# Questions and answers on a nanobody against a barstar domain

The target is a barstar (barnase inhibitor) domain-containing protein from Streptosporangiaceae.

Target sequence: MRGWPVLSRGMFERGPLTAYEEMLRAVTPHRVDGTAVTTSAEAMTAIAEALSFPERFGHNLDALYDCLTDLSWLPPGEHVLVWSEPSVLSGADRPAYDAIRTVLSDAVSDGTPQEAFLSVLLLTD

Starting nanobody, numbered straight along the chain: QVQLVESGGGLVQAGGSLRLSCAASGRTFRIAVMAWFRQAPGKEREFVAAVGRFGTDQYADSVKGRFTISRDNAKNTVFLQMNSLKPEDTAVYYCAASRFAYSPGNEDLYLYWGQGTQVTVSS

Predicted structure:
Amino acid sequence: MRGWPVLSRGMFERGPLTAYEEMLRAVTPHRVDGTAVTTSAEAMTAIAEALSFPERFGHNLDALYDCLTDLSWLPPGEHVLVWSEPSVLSGADRPAYDAIRTVLSDAVSDGTPQEAFLSVLLLTD
Amino acid sequence: QVQLVESGGGLVQAGGSLRLSCAASGRTFRIAVMAWFRQAPGKEREFVAAVGRFGTDQYADSVKGRFTISRDNAKNTVFLQMNSLKPEDTAVYYCAASRFAYSPGNEDLYLYWGQGTQVTVSS
């Protein structure tokens, strides 16, 4: 991965897709299409599907955090959650967006780089 | 290490209320769930209530509607508001903490335990 640092933890980034196209070819991204995501429940379902959460996932914020800091069902290394159109949720339900974003930010910070770990990219375009 | 200190136990008449507190200290950033368990004389320790870092709670059926768990993340403190107390609620109440949120009723996932506080409900 040219230009992407060897990480001691995941990264949380915002920006246009064009700024990240080269990086995304070097990793296996996990995409959330935010165009139909207007509620917390829809966001958690979309994230769970994107990252292949196990059936034990309880569809609440604490369960979301627990899965995002585990990722043991995925190969070791960096896993990048790429959320397109996150403004749909922030426009429809700002408190839900803020809560999900806080969980994502905390999970990125609390990940274990020696195993599978989370990075997040929120697309602005 | 995490240290847990309970307070607020005591003697109360049936129908009364008590509020338990548990303060965590040490490496508290690793705590995902804080919980209360209880043990009556001659019985196994049983789950009472748990609350996650992001507010998800769970209650044993026997206390649902009467007990309310809450948590102050800034102070790393969990509370148990116990209303409509019954003699059957008499027990030592233990605060516990876990790094994992996926099975809050599972006693085996809790690595850190307080010393317990006695609650006695007289009839």

Every structure and every binding outcome described here comes from computation, not from the laboratory, so read them all as predictions rather than findings.

1. Q: The first parent, meaning the best design so far, is the starting nanobody. Its Thr56, in CDR2, hydrogen-bonds to the target's Asn60 and Asp62 through its side chain, packs against both, and adds a backbone hydrogen bond to Asp62. Does the Thr56→Arg variant outperform the parent at binding?
A: No, it is predicted to underperform by a wide margin, so the parent stays. The model offers no trustworthy placement for Arg56, so its new contacts can't be described. Arg could in principle attract the acidic Asp62, but it is far larger than Thr, and probably can't fit where the small side chain sat.

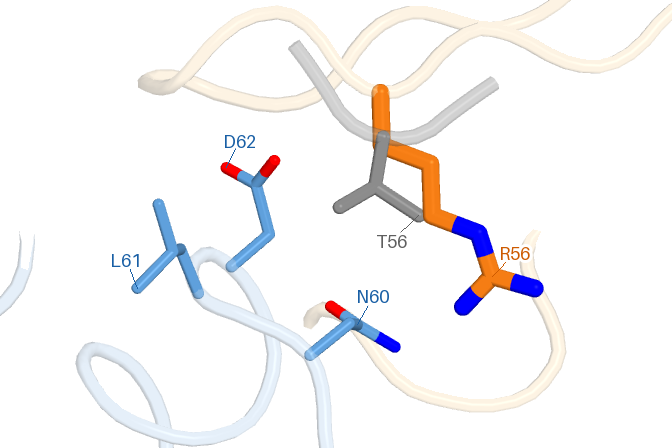
Close-up of Thr56→Arg, with the old side chain in gray, the new one in orange and the target's Asn60, Leu61 and Asp62 in blue. These views use one predicted model apiece and draw its polar contacts as dashes; the text follows the consensus of the predictions, so the two can differ.

2. Q: Next along CDR2 is Gly55, which has no side chain and meets the target through a backbone hydrogen bond to Asp62. How would you describe the impact of Gly55→Glu on binding?
A: Negative, most likely; the variant is predicted to be plainly weaker and is dropped. Glu55 has no dependable modelled position. A likely reason is that the substitution brings a negative charge close to Asp62, which is itself negative.

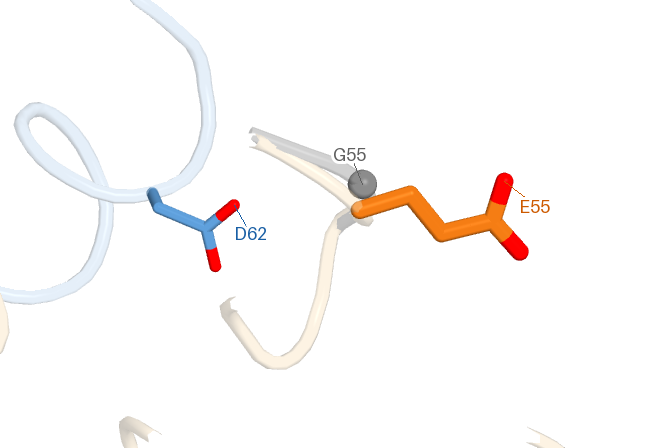
Close-up of Gly55→Glu beside the target's Asp62.

3. Q: The binder's Phe54, also in CDR2, packs against the target's Leu61, Asp62, Tyr65, Val103 and Asp106, and its backbone hydrogen-bonds to Asp62. Would you expect Phe54→Leu to destabilise the binder–target complex?
A: Yes, the complex is likely destabilised, and the predicted loss is large. The parent is unchanged. No pose for Leu54 can be relied on, so the lost contacts can't be itemised. Leu is still greasy but has no aromatic ring, and the ring is probably what covers so broad a patch of the target.

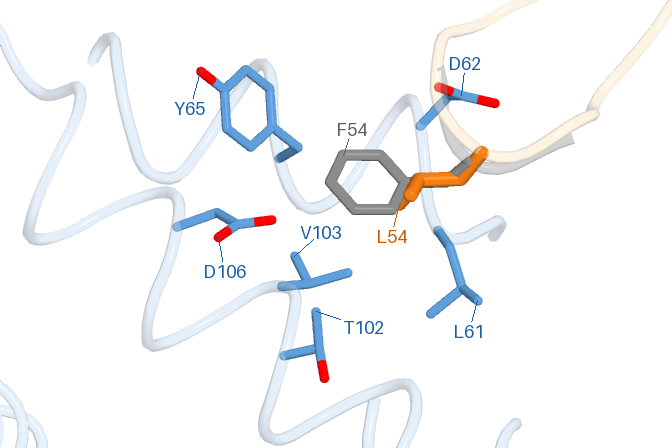
Close-up of Phe54→Leu, with the target's Leu61, Asp62, Tyr65, Thr102, Val103 and Asp106 drawn.

4. Q: Back at Gly55, whose backbone hydrogen-bonds to the target's Asp62, a shorter acidic residue can be tried. Relative to the parent, is the Gly55→Asp variant a tighter or a looser binder of the target?
A: Looser, by prediction, and plainly so; the parent is kept. The model is again unsure where the new residue goes. Asp is shorter than Glu but carries the same charge, so repulsion from Asp62 remains a reasonable inference. Added bulk could also contribute, and these two substitutions can't separate the effects.

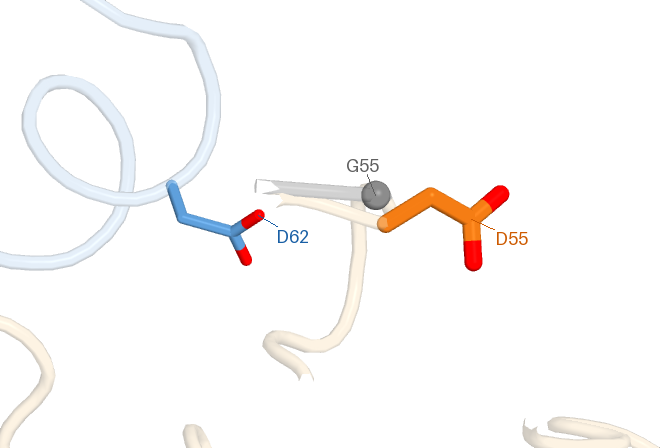
Close-up of Gly55→Asp, with the target's Asp62 drawn.

5. Q: Gly52 sits at the near end of the same CDR2 stretch and makes only slight contact with the target's Asp62. If we make Gly52→Asp, do we lose affinity?
A: Yes, affinity is predicted to fall, and by a lot. The parent carries on as before. Asp52 has no confident placement, so the contacts themselves explain little. The substitution adds both a side chain and a negative charge near Asp62, and either might be unwelcome.

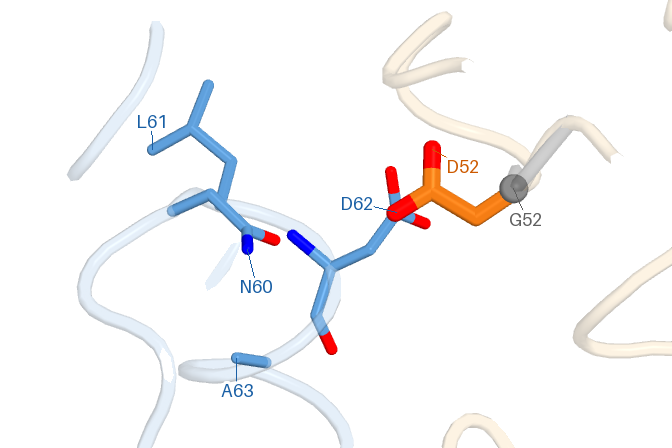
Close-up of Gly52→Asp, the variant laid onto the earlier design's pose, with the target's Asn60, Leu61, Asp62 and Ala63 drawn.

6. Q: Now to CDR3, where the binder's Tyr102 packs against the target's Asp66. I'm curious, and would appreciate your insight, about whether Tyr102→Trp leaves the target bound more firmly than the parent does.
A: No, less firmly, according to the model, and the drop is a plain one. The parent stays in place. Trp102 can't be positioned with confidence. Trp keeps the aromatic character but is bulkier than Tyr, so the extra size may be hard to accommodate here.

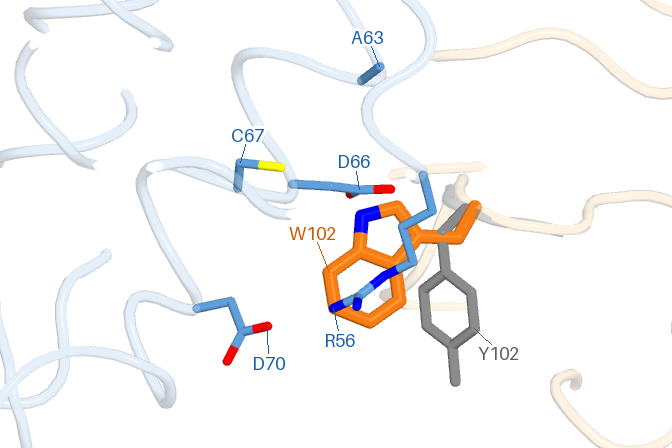
Close-up of Tyr102→Trp, with the target's Arg56, Ala63, Asp66, Cys67 and Asp70 drawn.

7. Q: Phe54 of the binder is up again, with its packing on Leu61, Asp62, Tyr65, Val103 and Asp106 and its backbone hydrogen bond to Asp62. Does the Phe54→Pro variant outperform the parent?
A: No, it is expected to underperform badly, and the parent is retained. No reliable pose emerges for Pro54. Like Leu, Pro lacks an aromatic ring, and it is smaller than Phe, so it probably can't cover the same surface.

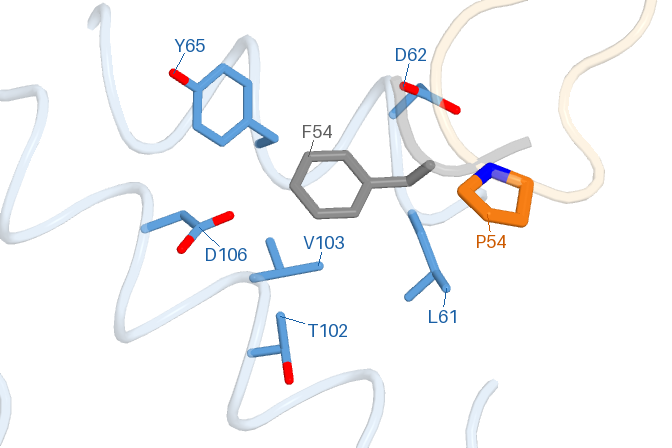
Close-up of Phe54→Pro, the variant laid onto the earlier design's pose, with the target's Leu61, Asp62, Tyr65, Thr102, Val103 and Asp106 drawn.

8. Q: Phe54 can also be exchanged for a residue that keeps the ring and adds a hydroxyl. The contacts at stake are the same five target residues and the backbone bond to Asp62. How would you describe the impact of Phe54→Tyr on binding?
A: Positive, most likely, with a plain predicted gain, so this variant becomes the new parent. Tyr54 still packs on Leu61, Asp62, Tyr65 and Val103 and keeps the backbone bond to Asp62, while Asp106 is now met by a side-chain hydrogen bond. Elsewhere, the binder's Arg30 gains a hydrogen bond to the backbone of the target's Asp110. The likely benefit is a polar group facing an acidic residue without giving up the ring.

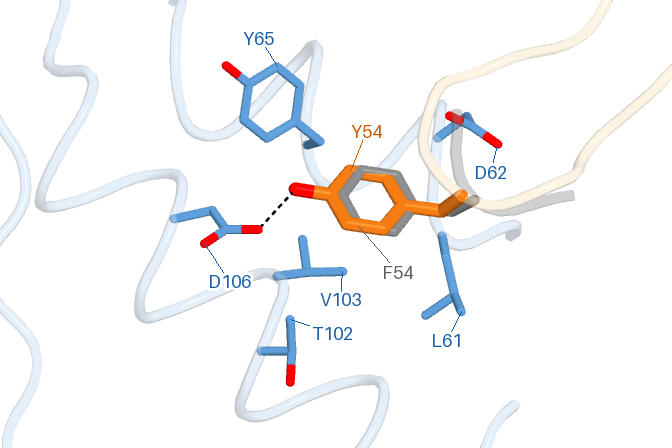
Close-up of Phe54→Tyr, with the target's Leu61, Asp62, Tyr65, Thr102, Val103 and Asp106 drawn.

9. Q: With Tyr54 in the parent, attention moves to Ala101 in CDR3. It packs on the target's Asp62 and Asp66 and makes a backbone hydrogen bond to Asp66. Would you expect Ala101→Ile to destabilise the complex?
A: Yes, the complex is likely destabilised, to a plain degree, and the parent with Tyr54 stands. Ile101 still packs on both acidic residues, but the backbone hydrogen bond to Asp66 is gone from the model. The bulkier side chain may push the loop out of position for it.

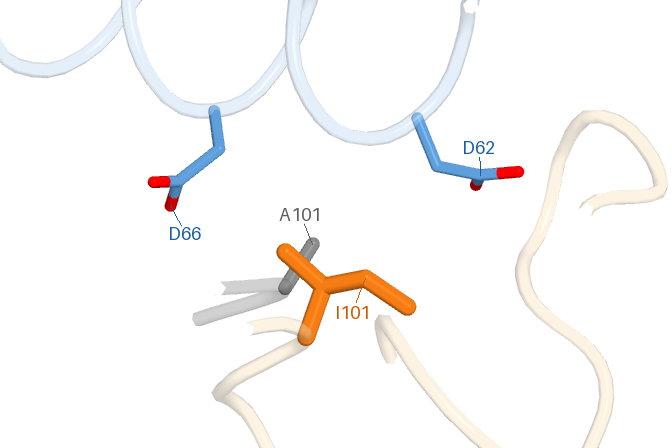
Close-up of Ala101→Ile, with the target's Asp62 and Asp66 drawn.

10. Q: In CDR1, the binder's Ala32 only grazes the target's Asp62 and Tyr65. Relative to the parent, is the Ala32→Ile variant a tighter or a looser binder?
A: Tighter, and the predicted improvement is large. Ile32 joins Tyr54 in the new parent. It packs on Asp62, Tyr65 and Asp66, although the binder's Arg53 loses its salt bridge with Asp106. The larger hydrophobic side chain probably fills space that Ala left open, and that seems to outweigh the lost bridge.

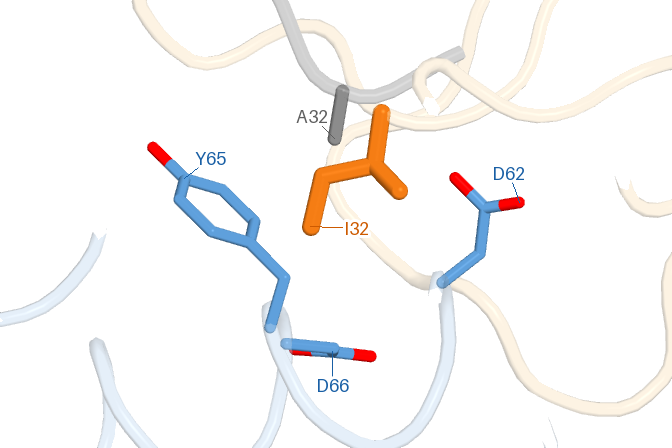
Close-up of Ala32→Ile, with the target's Asp62, Tyr65 and Asp66 drawn.

11. Q: The substitution from round 9 can be tested again now that the parent contains Ile32. Here Ala101 packs on the target's Asp62, Ala63 and Asp66, with its backbone hydrogen bond to Asp66 in place. If we make Ala101→Ile, do we lose affinity?
A: Yes, affinity is predicted to fall, this time heavily, and the parent is unchanged. Ile101 packs on Asp62 alone; contact with Ala63 and Asp66 disappears, including the backbone bond. As before, the added bulk is the likely culprit.

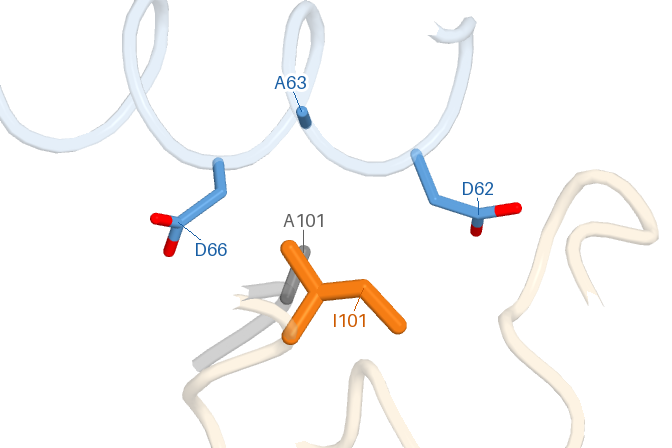
Close-up of Ala101→Ile in the parent with Ile32, with the target's Asp62, Ala63 and Asp66 drawn.

12. Q: In this parent the binder's Tyr102 packs against the target's Arg56, with the acidic Asp66 nearby. I'd value your insight on whether Tyr102→Arg leaves the target bound more firmly than the parent does.
A: No, much less firmly, the model suggests, so the parent remains. Arg102 does form a salt bridge with Asp66. In exchange, Ile32 no longer packs on Asp66, and Arg53 loses both its hydrogen bond to Tyr65 and its packing there. One new charge pair probably doesn't repay those losses.

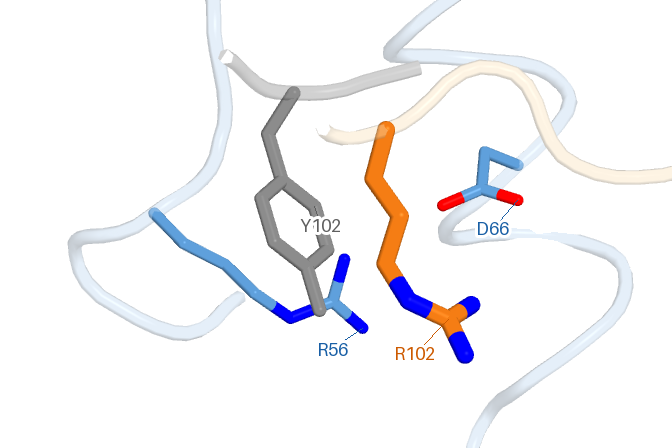
Close-up of Tyr102→Arg, with the target's Arg56 and Asp66 drawn.

13. Q: The binder's Arg53, in CDR2, forms a salt bridge with the target's Asp110, hydrogen-bonds to and packs on Tyr65, and makes a backbone hydrogen bond to Asp62. Does the Arg53→Lys variant outperform the parent?
A: Yes, it is predicted to outperform it, by a plain margin, and Lys53 is carried forward with Tyr54 and Ile32. Yet of all those contacts, Lys53 keeps only the backbone bond to Asp62. The contacts therefore don't explain the gain. Lys does preserve the positive charge near an acidic surface, but so did Arg, and the cause remains open.

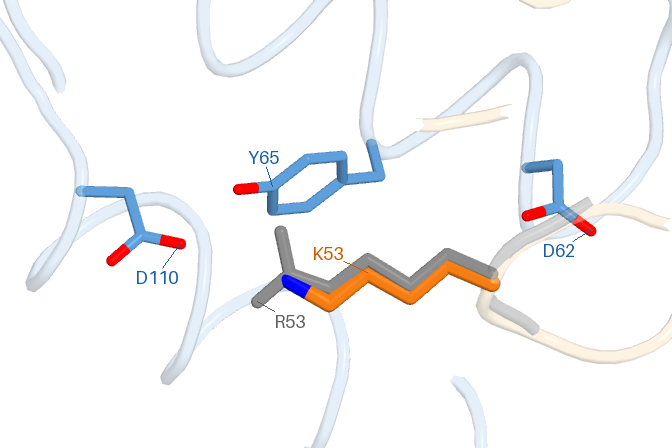
Close-up of Arg53→Lys, with the target's Asp62, Tyr65 and Asp110 drawn.

14. Q: Gly52, which lies just within reach of the target's Asp62, can also take the smallest possible side-chain addition, a methyl group. How would you describe the impact of Gly52→Ala on binding?
A: Negative, most likely, and strongly so; the parent is kept. Ala52 has no settled position in the model. Since Ala carries no charge, even a little bulk seems to be too much here, which would also fit the result for Asp52.

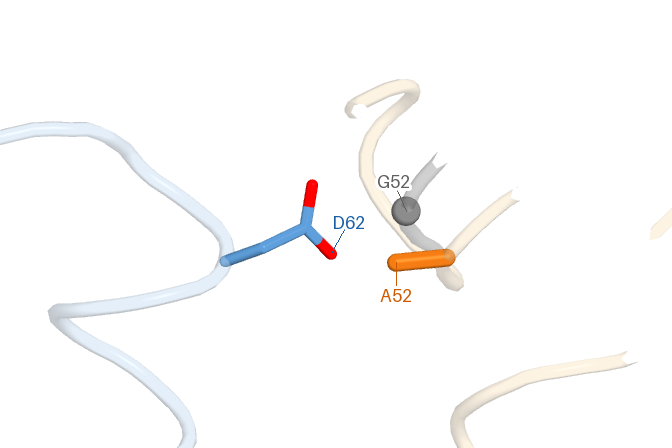
Close-up of Gly52→Ala, with the target's Asp62 drawn.

15. Q: Gln58, towards the far end of CDR2, has no lasting contact with the target. Would you expect Gln58→Glu to destabilise the complex?
A: No, complex stability likely stays about the same, and the parent is retained. Glu58 makes no steady contact either. A residue this detached from the target probably has little influence, even when its charge changes.

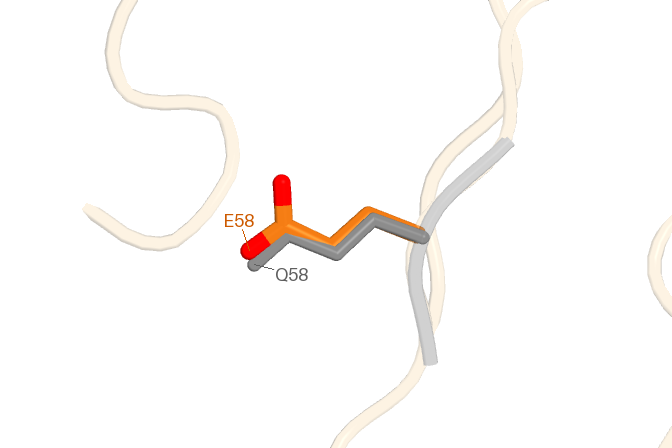
Close-up of Gln58→Glu, where no target residue is close enough to be drawn.

Q: Which design is the overall best?
A: It is the parent from round 13, which combines Ala32→Ile, Arg53→Lys and Phe54→Tyr. It is predicted to bind far better than the starting nanobody.

Final sequence: QVQLVESGGGLVQAGGSLRLSCAASGRTFRIIVMAWFRQAPGKEREFVAAVGKYGTDQYADSVKGRFTISRDNAKNTVFLQMNSLKPEDTAVYYCAASRFAYSPGNEDLYLYWGQGTQVTVSS

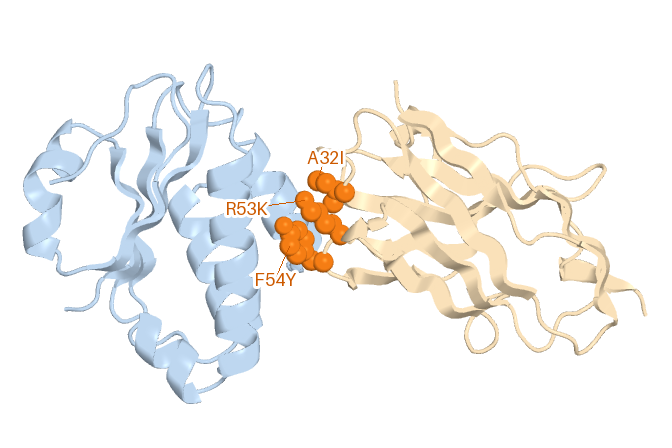
The whole final complex, with the target in pale blue, the binder in pale orange and the side chains that differ from the start shown as orange spheres.

Q: What does this target want from a binder?
A: The predictions favor a compact CDR2 set against the target's Asp62, with support from CDR1 and CDR3. Position 54 needs an aromatic ring, and Tyr is preferred over Phe, while Leu and Pro both fare much worse. Position 32 rewards a larger hydrophobic side chain: Ile beats Ala. Gly52 is best left alone, since both Ala and Asp are costly. Gly55 should not become acidic; other residues there are untested. Thr56 suits its place better than Arg, the only alternative tried. In CDR3, Ala101 should stay small, as Ile loses in two different parents, and Tyr102 is preferred over both Trp and Arg. Lys is favored over Arg at position 53, for reasons the contacts leave unclear. The broader caution is that an acidic surface does not make every added positive charge helpful: Arg at 56 and at 102 both look poor, so fit deserves as much attention as charge.